# Designing an antibody Fv against a Paenibacillus DUF1871 protein

The target is a DUF1871 family protein from an unclassified Paenibacillus.

Target sequence: MNISYDKVEDVINKWDPINLFPLFPPDEYKKEIDFIANFTKKSNDTKEIANYIYVIFTEHFGETVFDKDRDECLTIANSLLE

Starting Fv (VH and VL, each numbered sequentially): VH: EVQLQQSGTVLARPGASVKMSCEASGYNFTSNFIHWLKKRPGQGLEWIGTILPASGAASYNQRFKGKAKLTAVTSTSTAYMELSSLTNEDSAVYYCTRNTNDVLTDEYRMYWGQGTTLTVSS VL: DIQMTQTTSSLSASLGDRVTISCRASQDISGYVTWYQQKPDGTVKLLIYYTSDLASGVPSRFSGSGSGTDYSLTISNLEQEDVANYFCQQSESRPATFGGGTKLEIK

Structure prediction before any mutation:
């Protein structure tokens, strides 16, 4: 199953995990969306995708700013596969 | 309950500087952005800038670079905006705001301070 | 910067009416529009984001629509508490920019 870039973009932008919207544009997450979209070309396992989301946002924003847990990331991964 | 309490009305002369405050309560101040907006009569709101209290890092609208300086003191949960070299164009109501998005509870909210009125006159 | 225009600066309507407030962007903003309500006491609330998504606690009589450069806020079954200034904001590109507002009054 191939998750489209547009699907990843839509889900991540609506999630807005560090509360940038509505005052910042949607391309503030472009780097994270690019990494996640590329990862989903190589895996369709929900748990692997959720862990990748968690790692990418934690590394890019830090644990102080990105305060979402792995269960929330799993919910987001499931949203990508709907 | 989340609250943003702003400092009171300021009367200033041209050329002066003013520092106004936004005291936050009811949430984790350190990890959440604070946005500053300007409202003049007859004009739409303008985004001034945004600060992350954890790092003190600030991002500014280019129109306000050199005019506005954003700071935060995490020990008192207070954000500050300093406006320098005041002119009549700086007379406005200034707001601090914070938003939150919790997709698990389907809650998207934006919290606003009550505003600080600045009047610059000779 | 993207300019946001609300050509109607004030609007009068009756209780129970359906009113529509328009906002136009100077370029395509791909649905990245937010609507705000400012009450006469100065308090501001976010009503709608991403064109049509309701913010938490906003009554369903508020709705949003549009695409490209043209966007609208609709208030159905107008109530006295809806007396306010309504303005749009784009987030397609930095800096965020706002419309000048449309003041809604009840006759």
């Amino acid at each position: 199953m191939n998750i489209s870039y547009d699907k990843v973009e839509d889900v991540i932008n609506k999630w807005d995990p560090i509360n940038l919207f509505p005052l910042f544009p949607p391309d503030e997450y472009k780097k994270e969306i690019d990494f996640i979209a590329n990862f989903t070309k190589k895996s369709n396992d929900t748990k692997e995708i959720a862990n990748y989301i968690y790692v990418i946002f934690t590394e890019h924003f830090g644990e102080t700013v990105f305060d979402k847990d792995r269960d929330e990331c799993l919910t987001i991964a499931n949203s990508l596969l709907e | 309950e989340v609250q943003l309490q702003q400092s009171g009305t300021v009367l200033a002369r041209p050329g002066a500087s003013v520092k106004m405050s936004c005291e936050a309560s009811g949430y984790n101040f350190t990890s959440n952005f604070i946005h500053w907006l300007k409202k003049r009569p007859g004009q739409g709101l303008e985004w001034i800038g945004t600060i992350l209290p954890a790092s003190g890092a600030a991002s500014y609208n280019q129109r306000f670079k050199g005019k506005a300086k954003l700071t935060a003191v995490t020990s008192t949960s207070t954000a500050y905006m300093e406006l320098s070299s005041l002119t009549n164009e700086d007379s406005a109501v200034y707001y601090c705001t914070r938003n939150t998005n919790d997709v698990l509870t389907d809650e998207y909210r934006m919290y606003w301070g009550q505003g600080t009125t600045l009047t610059v006159s000779s | 910067d993207i300019q946001m225009t609300q050509t109607t600066s004030s609007l009068s309507a009756s209780l129970g009416d359906r009113v529509t407030i328009s906002c136009r962007a100077s370029q395509d903003i791909s649905g990245y529009v937010t609507w705000y309500q400012q009450k006469p006491d100065g308090t501001v609330k976010l009503l709608i984001y991403y064109t049509s998504d309701l913010a938490s606690g906003v009554p369903s009589r508020f709705s949003g629509s549009g695409s490209g450069t043209d966007y609208s806020l609709t208030i159905s079954n107008l109530e006295q508490e809806d007396v306010a200034n309504y303005f749009c904001q784009q987030s397609e590109s930095r800096p965020a920019t706002f419309g000048g507002g449309t003041k809604l009054e009840i006759k």

All structures and binding outcomes here are computed predictions, and none comes from an assay.

## The VL loops and the tip of CDR-H3

What does VL p.Tyr50Ile/p.Asp53Arg/p.Ser91Leu do to the starting design, our first baseline? Predicted affinity falls sharply. VL Tyr50 in CDR-L2 had hydrogen-bonded to the target's Asn13 backbone and packed against its Lys14 and Phe21, while the other two residues only grazed the target. Isoleucine cannot make that bond, but with no reliable pose for the variant, the cause is uncertain.

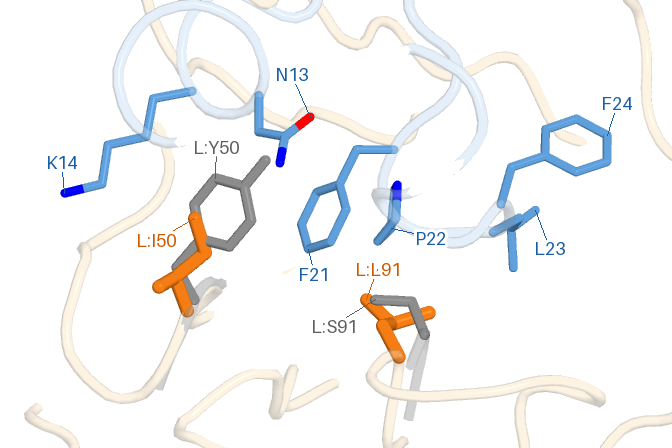
VL p.Tyr50Ile/p.Ser91Leu overlaid on the earlier pose near target Asn13, Lys14 and Phe21 to Phe24, with old side chains gray, new ones orange and target residues blue. The close-ups each come from a single predicted structure, whose polar contacts are dashed; the text goes by what most predictions agree on, which may be fewer bonds.

How does VH p.Asn101Lys/p.Leu104Ile fare with VL p.Ser91Leu? It is a poorer predicted binder and cannot be placed with confidence. In CDR-H3, VH Asn101 had hydrogen-bonded to the backbone of target Lys14 and Trp15, and VH Leu104 had rested on target Thr75. Lysine may be too long to reproduce those bonds.

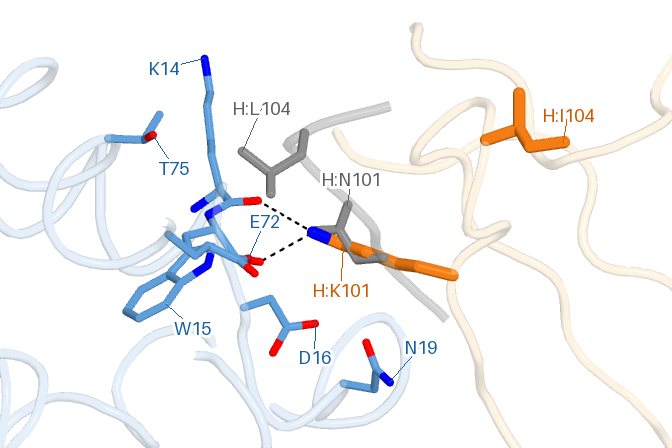
VH p.Asn101Lys/p.Leu104Ile near target Lys14, Trp15, Asn19 and Thr75.

What if VH p.Leu104Ile accompanies VL p.Asp53Glu instead? Predicted affinity is essentially unchanged, so the baseline stays. VH Ile104 packs against target Glu72 in place of Thr75, and VL Glu53 still only brushes target Lys14. Isoleucine therefore seems an unlikely cause of the previous round's decline.

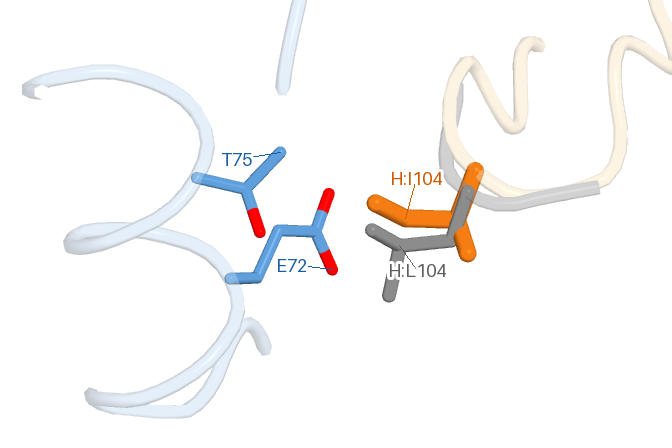
VH p.Leu104Ile beside target Glu72 and Thr75.

What follows from VL p.Thr34Trp/p.Asp53Ser/p.Ser93Tyr? Predicted affinity decreases, and the pose is uncertain. VL Thr34 in CDR-L1 had packed against target Pro22, whereas the other two positions made only glancing contact. Tryptophan may crowd the proline, though no mutation is tested alone.

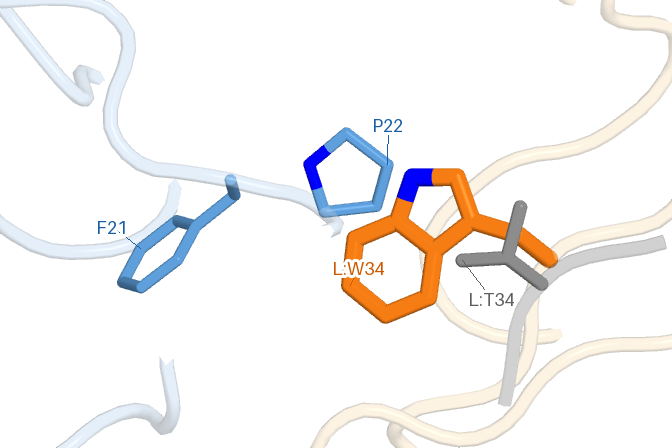
VL p.Thr34Trp beside target Phe21 and Pro22.

## The rim and center of the site

How does VH p.Ser31Glu/p.Thr50Ser compare? Predicted affinity holds steady, and the baseline is retained. VH Ser31 in CDR-H1 had packed against target Thr64, while the glutamate sits near the like-charged target Asp67. VH Ser50 keeps the contact with target Phe24, which VH Phe33 now joins, perhaps offsetting the repulsion.

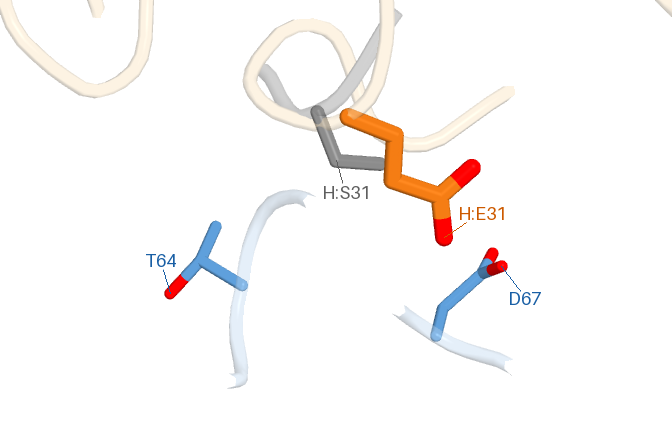
VH p.Ser31Glu near target Thr64 and Asp67.

What happens with VL p.Ser91Arg/p.Ser93Asn? This variant is expected to be a much weaker binder, and no dependable pose emerges. Both CDR-L3 serines had touched the target lightly, VL Ser91 along target Phe21, Pro22 and Phe24 to Pro26. Those nonpolar rings would offer a long, charged arginine little room and no counter-charge.

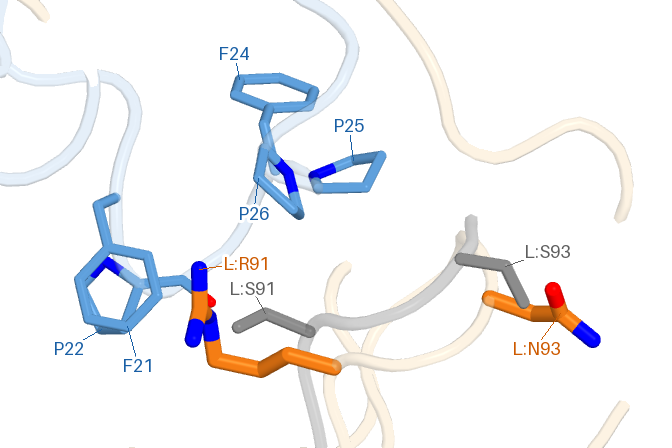
VL p.Ser91Arg/p.Ser93Asn overlaid on the earlier pose near target Phe21, Pro22, Phe24 and Pro25.

Where does VH p.Asn101Asp with VL p.Gln89Asn lead? Predicted affinity drops steeply, leaving no trustworthy pose. Both original amides had hydrogen-bonded to the target's backbone, VH Asn101 at Lys14 and Trp15 and VL Gln89 at Pro22. Aspartate cannot donate such bonds, and the shorter asparagine may not reach, so either could be responsible.

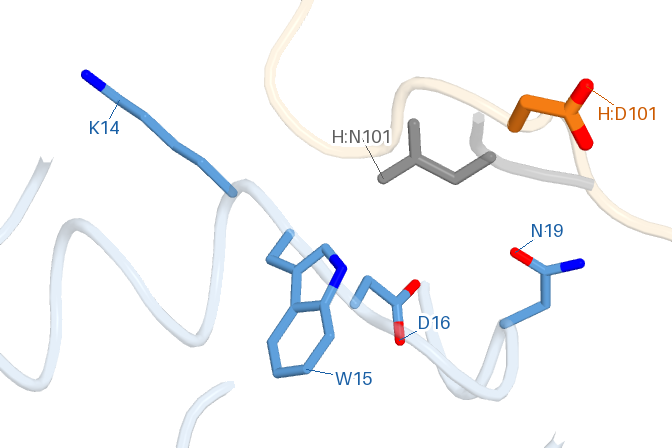
VH p.Asn101Asp near target Lys14, Trp15, Asp16 and Asn19.

What about VH p.Tyr108Arg with VL p.Arg94Leu? The result is a far poorer predicted binder whose placement is unresolved. VH Tyr108 had packed against target Phe21 and bonded to its backbone. VL Arg94 had lain against target Phe24 and Pro25 and formed a salt bridge with target Glu28, which leucine cannot do. Two anchors probably go at once.

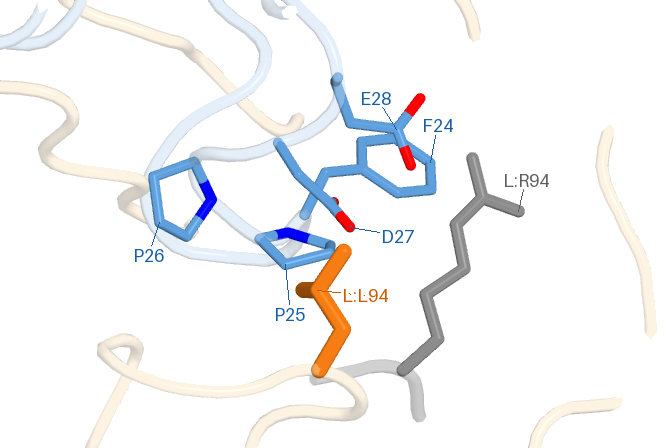
VL p.Arg94Leu overlaid on the earlier pose near target Phe24, Pro25 and Glu28.

What is the effect of VH p.Thr97Arg/p.Thr100Ile with VL p.Ser93Thr? Predicted affinity decreases greatly, and the pose is unreliable. The original residues had only skimmed target Leu23, Asn19 and Pro25, respectively, so lost contacts explain little. Arginine at the base of CDR-H3 might disturb the loop or crowd that leucine.

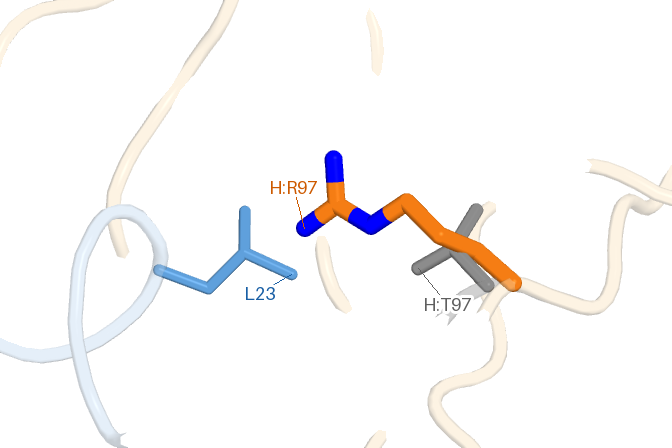
VH p.Thr97Arg overlaid on the earlier pose near target Leu23.

## CDR-H1 and the base of CDR-H3

What does VH p.Thr30Ala/p.Ser31Gly bring? Predicted affinity rises, and this becomes the baseline. VH Thr30 had no stable contact, and VH Ser31 had packed against target Thr64. Both replacements merely brush that threonine, but VH Asn28 gains a hydrogen bond to its backbone. Smaller residues may let CDR-H1 settle closer.

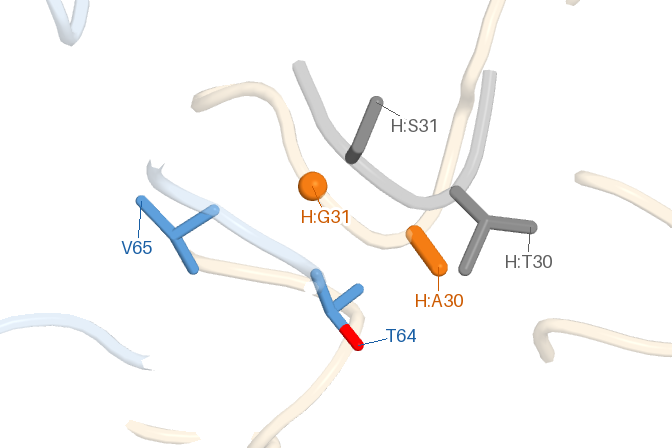
VH p.Thr30Ala/p.Ser31Gly near target Thr64 and Val65.

How does the new baseline respond to VH p.Ala30Pro/p.Asn99Lys? Predicted affinity falls a long way, with no credible pose. VH Ala30 had grazed target Thr64, while VH Asn99 had bonded to the target's Phe21 backbone and packed against its Pro22. Lysine could bury a charge there, and proline could distort CDR-H1.

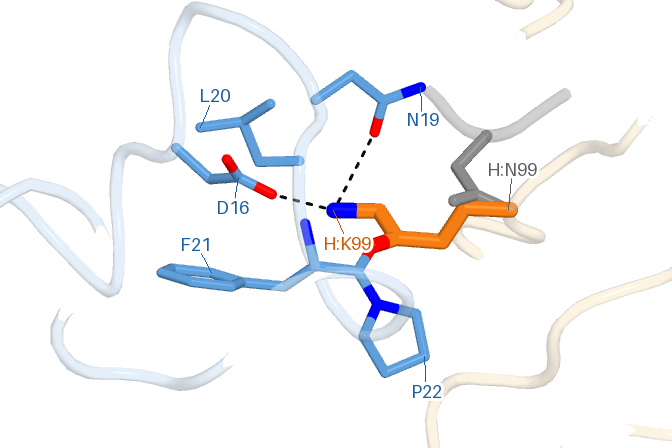
VH p.Asn99Lys near target Asp16 and Asn19 to Pro22.

And with VH p.Ala30Leu/p.Asn99Tyr? This too is a much poorer predicted binder that cannot be confidently positioned. The same contacts are at stake. Tyrosine may be too bulky beside target Phe21 and Pro22, although the larger residue at VH 30 could also contribute.

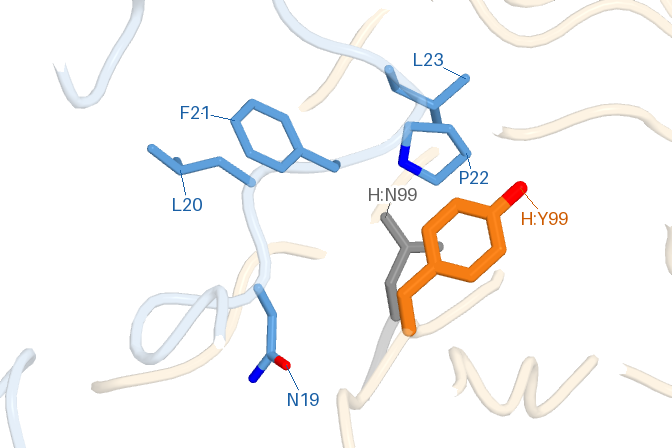
VH p.Asn99Tyr near target Asn19 to Leu23.

What comes of VH p.Ala54His/p.Asn99Ile with VL p.Val33Leu? Predicted affinity increases greatly, and all three mutations enter the baseline. VH Ile99 gives up the hydrogen bond and packs against target Phe21, Pro22 and Leu23. VH His54 in CDR-H2 rests on target Thr64 as alanine did, and VL 33 still makes no stable contact.

Elsewhere, VH Tyr108 gains a bond to target Asp16 and VH Phe33 reaches target Phe24, while VH Trp47, Asn101 and Leu104 each lose a contact. A compact hydrophobic residue plausibly fits VH 99 better than lysine or tyrosine, but its share of the gain is not isolated.

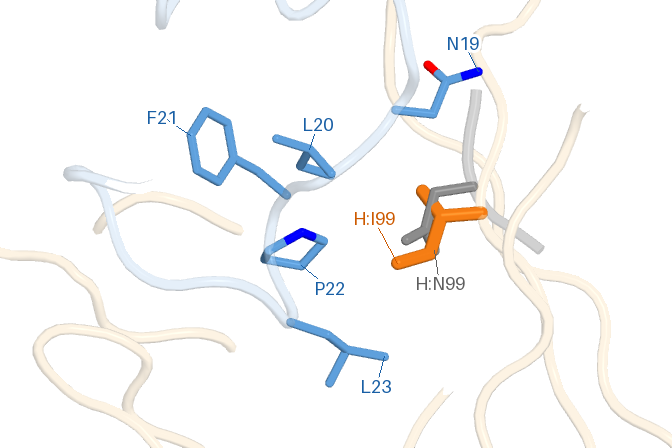
VH p.Asn99Ile near target Asn19 to Leu23.

## The Thr64 and proline contacts, and target Asn19

What does VH p.Gly31Ala with VL p.Gln89Tyr do? The variant is expected to be a far weaker binder. It adopts a different pose, in which VH 31 loses its light touch on target Thr64 and Val65. VL 89 trades its bond to the target's Pro22 backbone for packing against Phe24 and Pro25 and a bond to Glu28. New contacts need not help when the whole interface shifts.

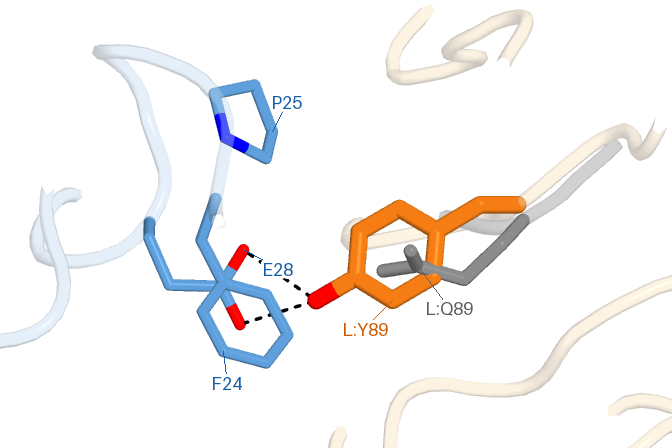
VL p.Gln89Tyr near target Phe24, Pro25 and Glu28, with the old binder overlaid on the new pose.

How does VH p.His54Thr perform with VL p.Tyr32Trp? Predicted affinity decreases. VL Trp32 packs against target Pro26 as tyrosine did, but VH Thr54 only skims target Thr64 and Val65. VH Phe33 loses target Phe24 and VH Tyr108 loses target Asp16, while VH Trp47, Asn101 and Val103 gain contacts. Looser packing at Thr64 is one possible explanation.

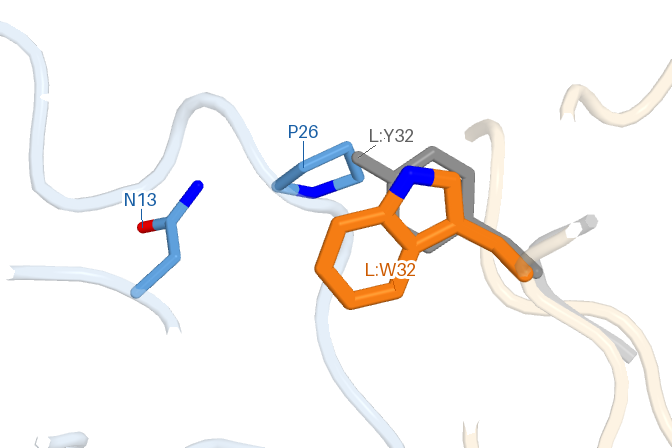
VL p.Tyr32Trp near target Asn13 and Pro26.

What changes with VH p.Asn32His/p.Thr100Ser? Predicted affinity rises, and both mutations are kept. VH His32 hydrogen-bonds to target Asn19, which asparagine had only grazed, while VH 100 stays in slight contact with it. VH Ile99 and the VH Asn101 backbone also engage that residue, and VH Asn101 takes over the bond to target Asp16 from VH Tyr108. This polar network may account for the gain.

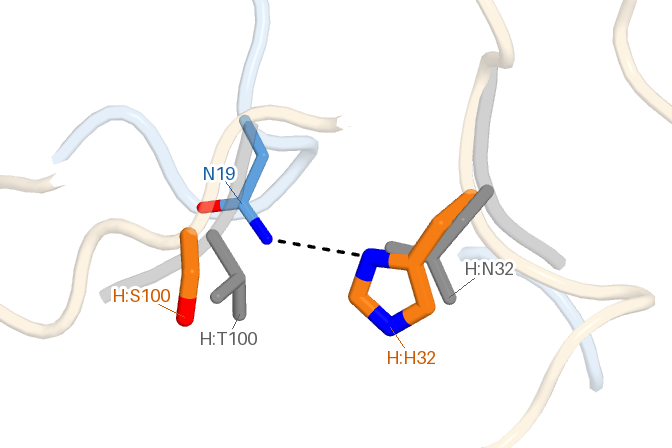
VH p.Asn32His/p.Thr100Ser beside target Asn19.

## What this target wants from a binder

The best design carries VH p.Thr30Ala/p.Ser31Gly/p.Asn32His/p.Ala54His/p.Asn99Ile/p.Thr100Ser and VL p.Val33Leu. It has a confidently modelled interface and is expected to be a much stronger binder than the start.

Final Fv: VH: EVQLQQSGTVLARPGASVKMSCEASGYNFAGHFIHWLKKRPGQGLEWIGTILPHSGAASYNQRFKGKAKLTAVTSTSTAYMELSSLTNEDSAVYYCTRISNDVLTDEYRMYWGQGTTLTVSS VL: DIQMTQTTSSLSASLGDRVTISCRASQDISGYLTWYQQKPDGTVKLLIYYTSDLASGVPSRFSGSGSGTDYSLTISNLEQEDVANYFCQQSESRPATFGGGTKLEIK

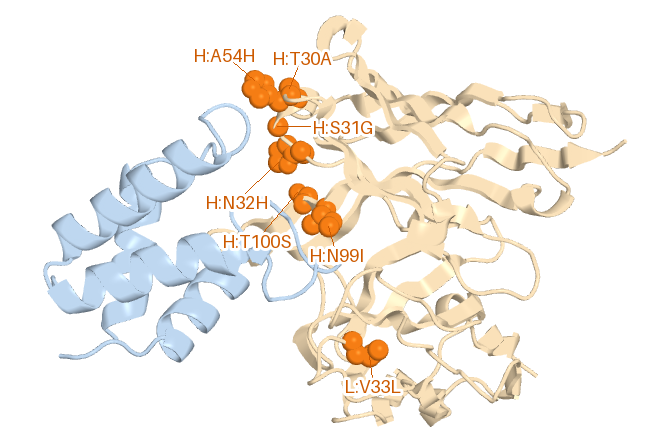
The final complex, with the target pale blue, the binder pale orange and side chains that differ from the start as orange spheres.

The predictions favor close nonpolar packing around the target's loop from Leu20 to Pro26, supplied by VH Phe33, His35, Ile99, Tyr108 and Met110 and by VL Tyr32 and Thr34. They also favor hydrogen-bond donors for that loop's backbone: VH Asn101 and Tyr108 at target Phe21, and VL Gln89 and Ser91 at target Pro22.

At the edges, the favored design pairs VH His32 with target Asn19, VH Asn101 with target Asp16, and VL Arg94 with target Glu28. Near target Thr64, it has small residues at VH 30 and 31 and histidine at VH 54.

Since every round combined mutations, the cautions are inferences. The predictions argue against bulky or charged replacements at VH 97 and 99 and VL 34 and 91, and against giving up VH Asn101, VH Tyr108, VL Tyr50, VL Gln89 or VL Arg94.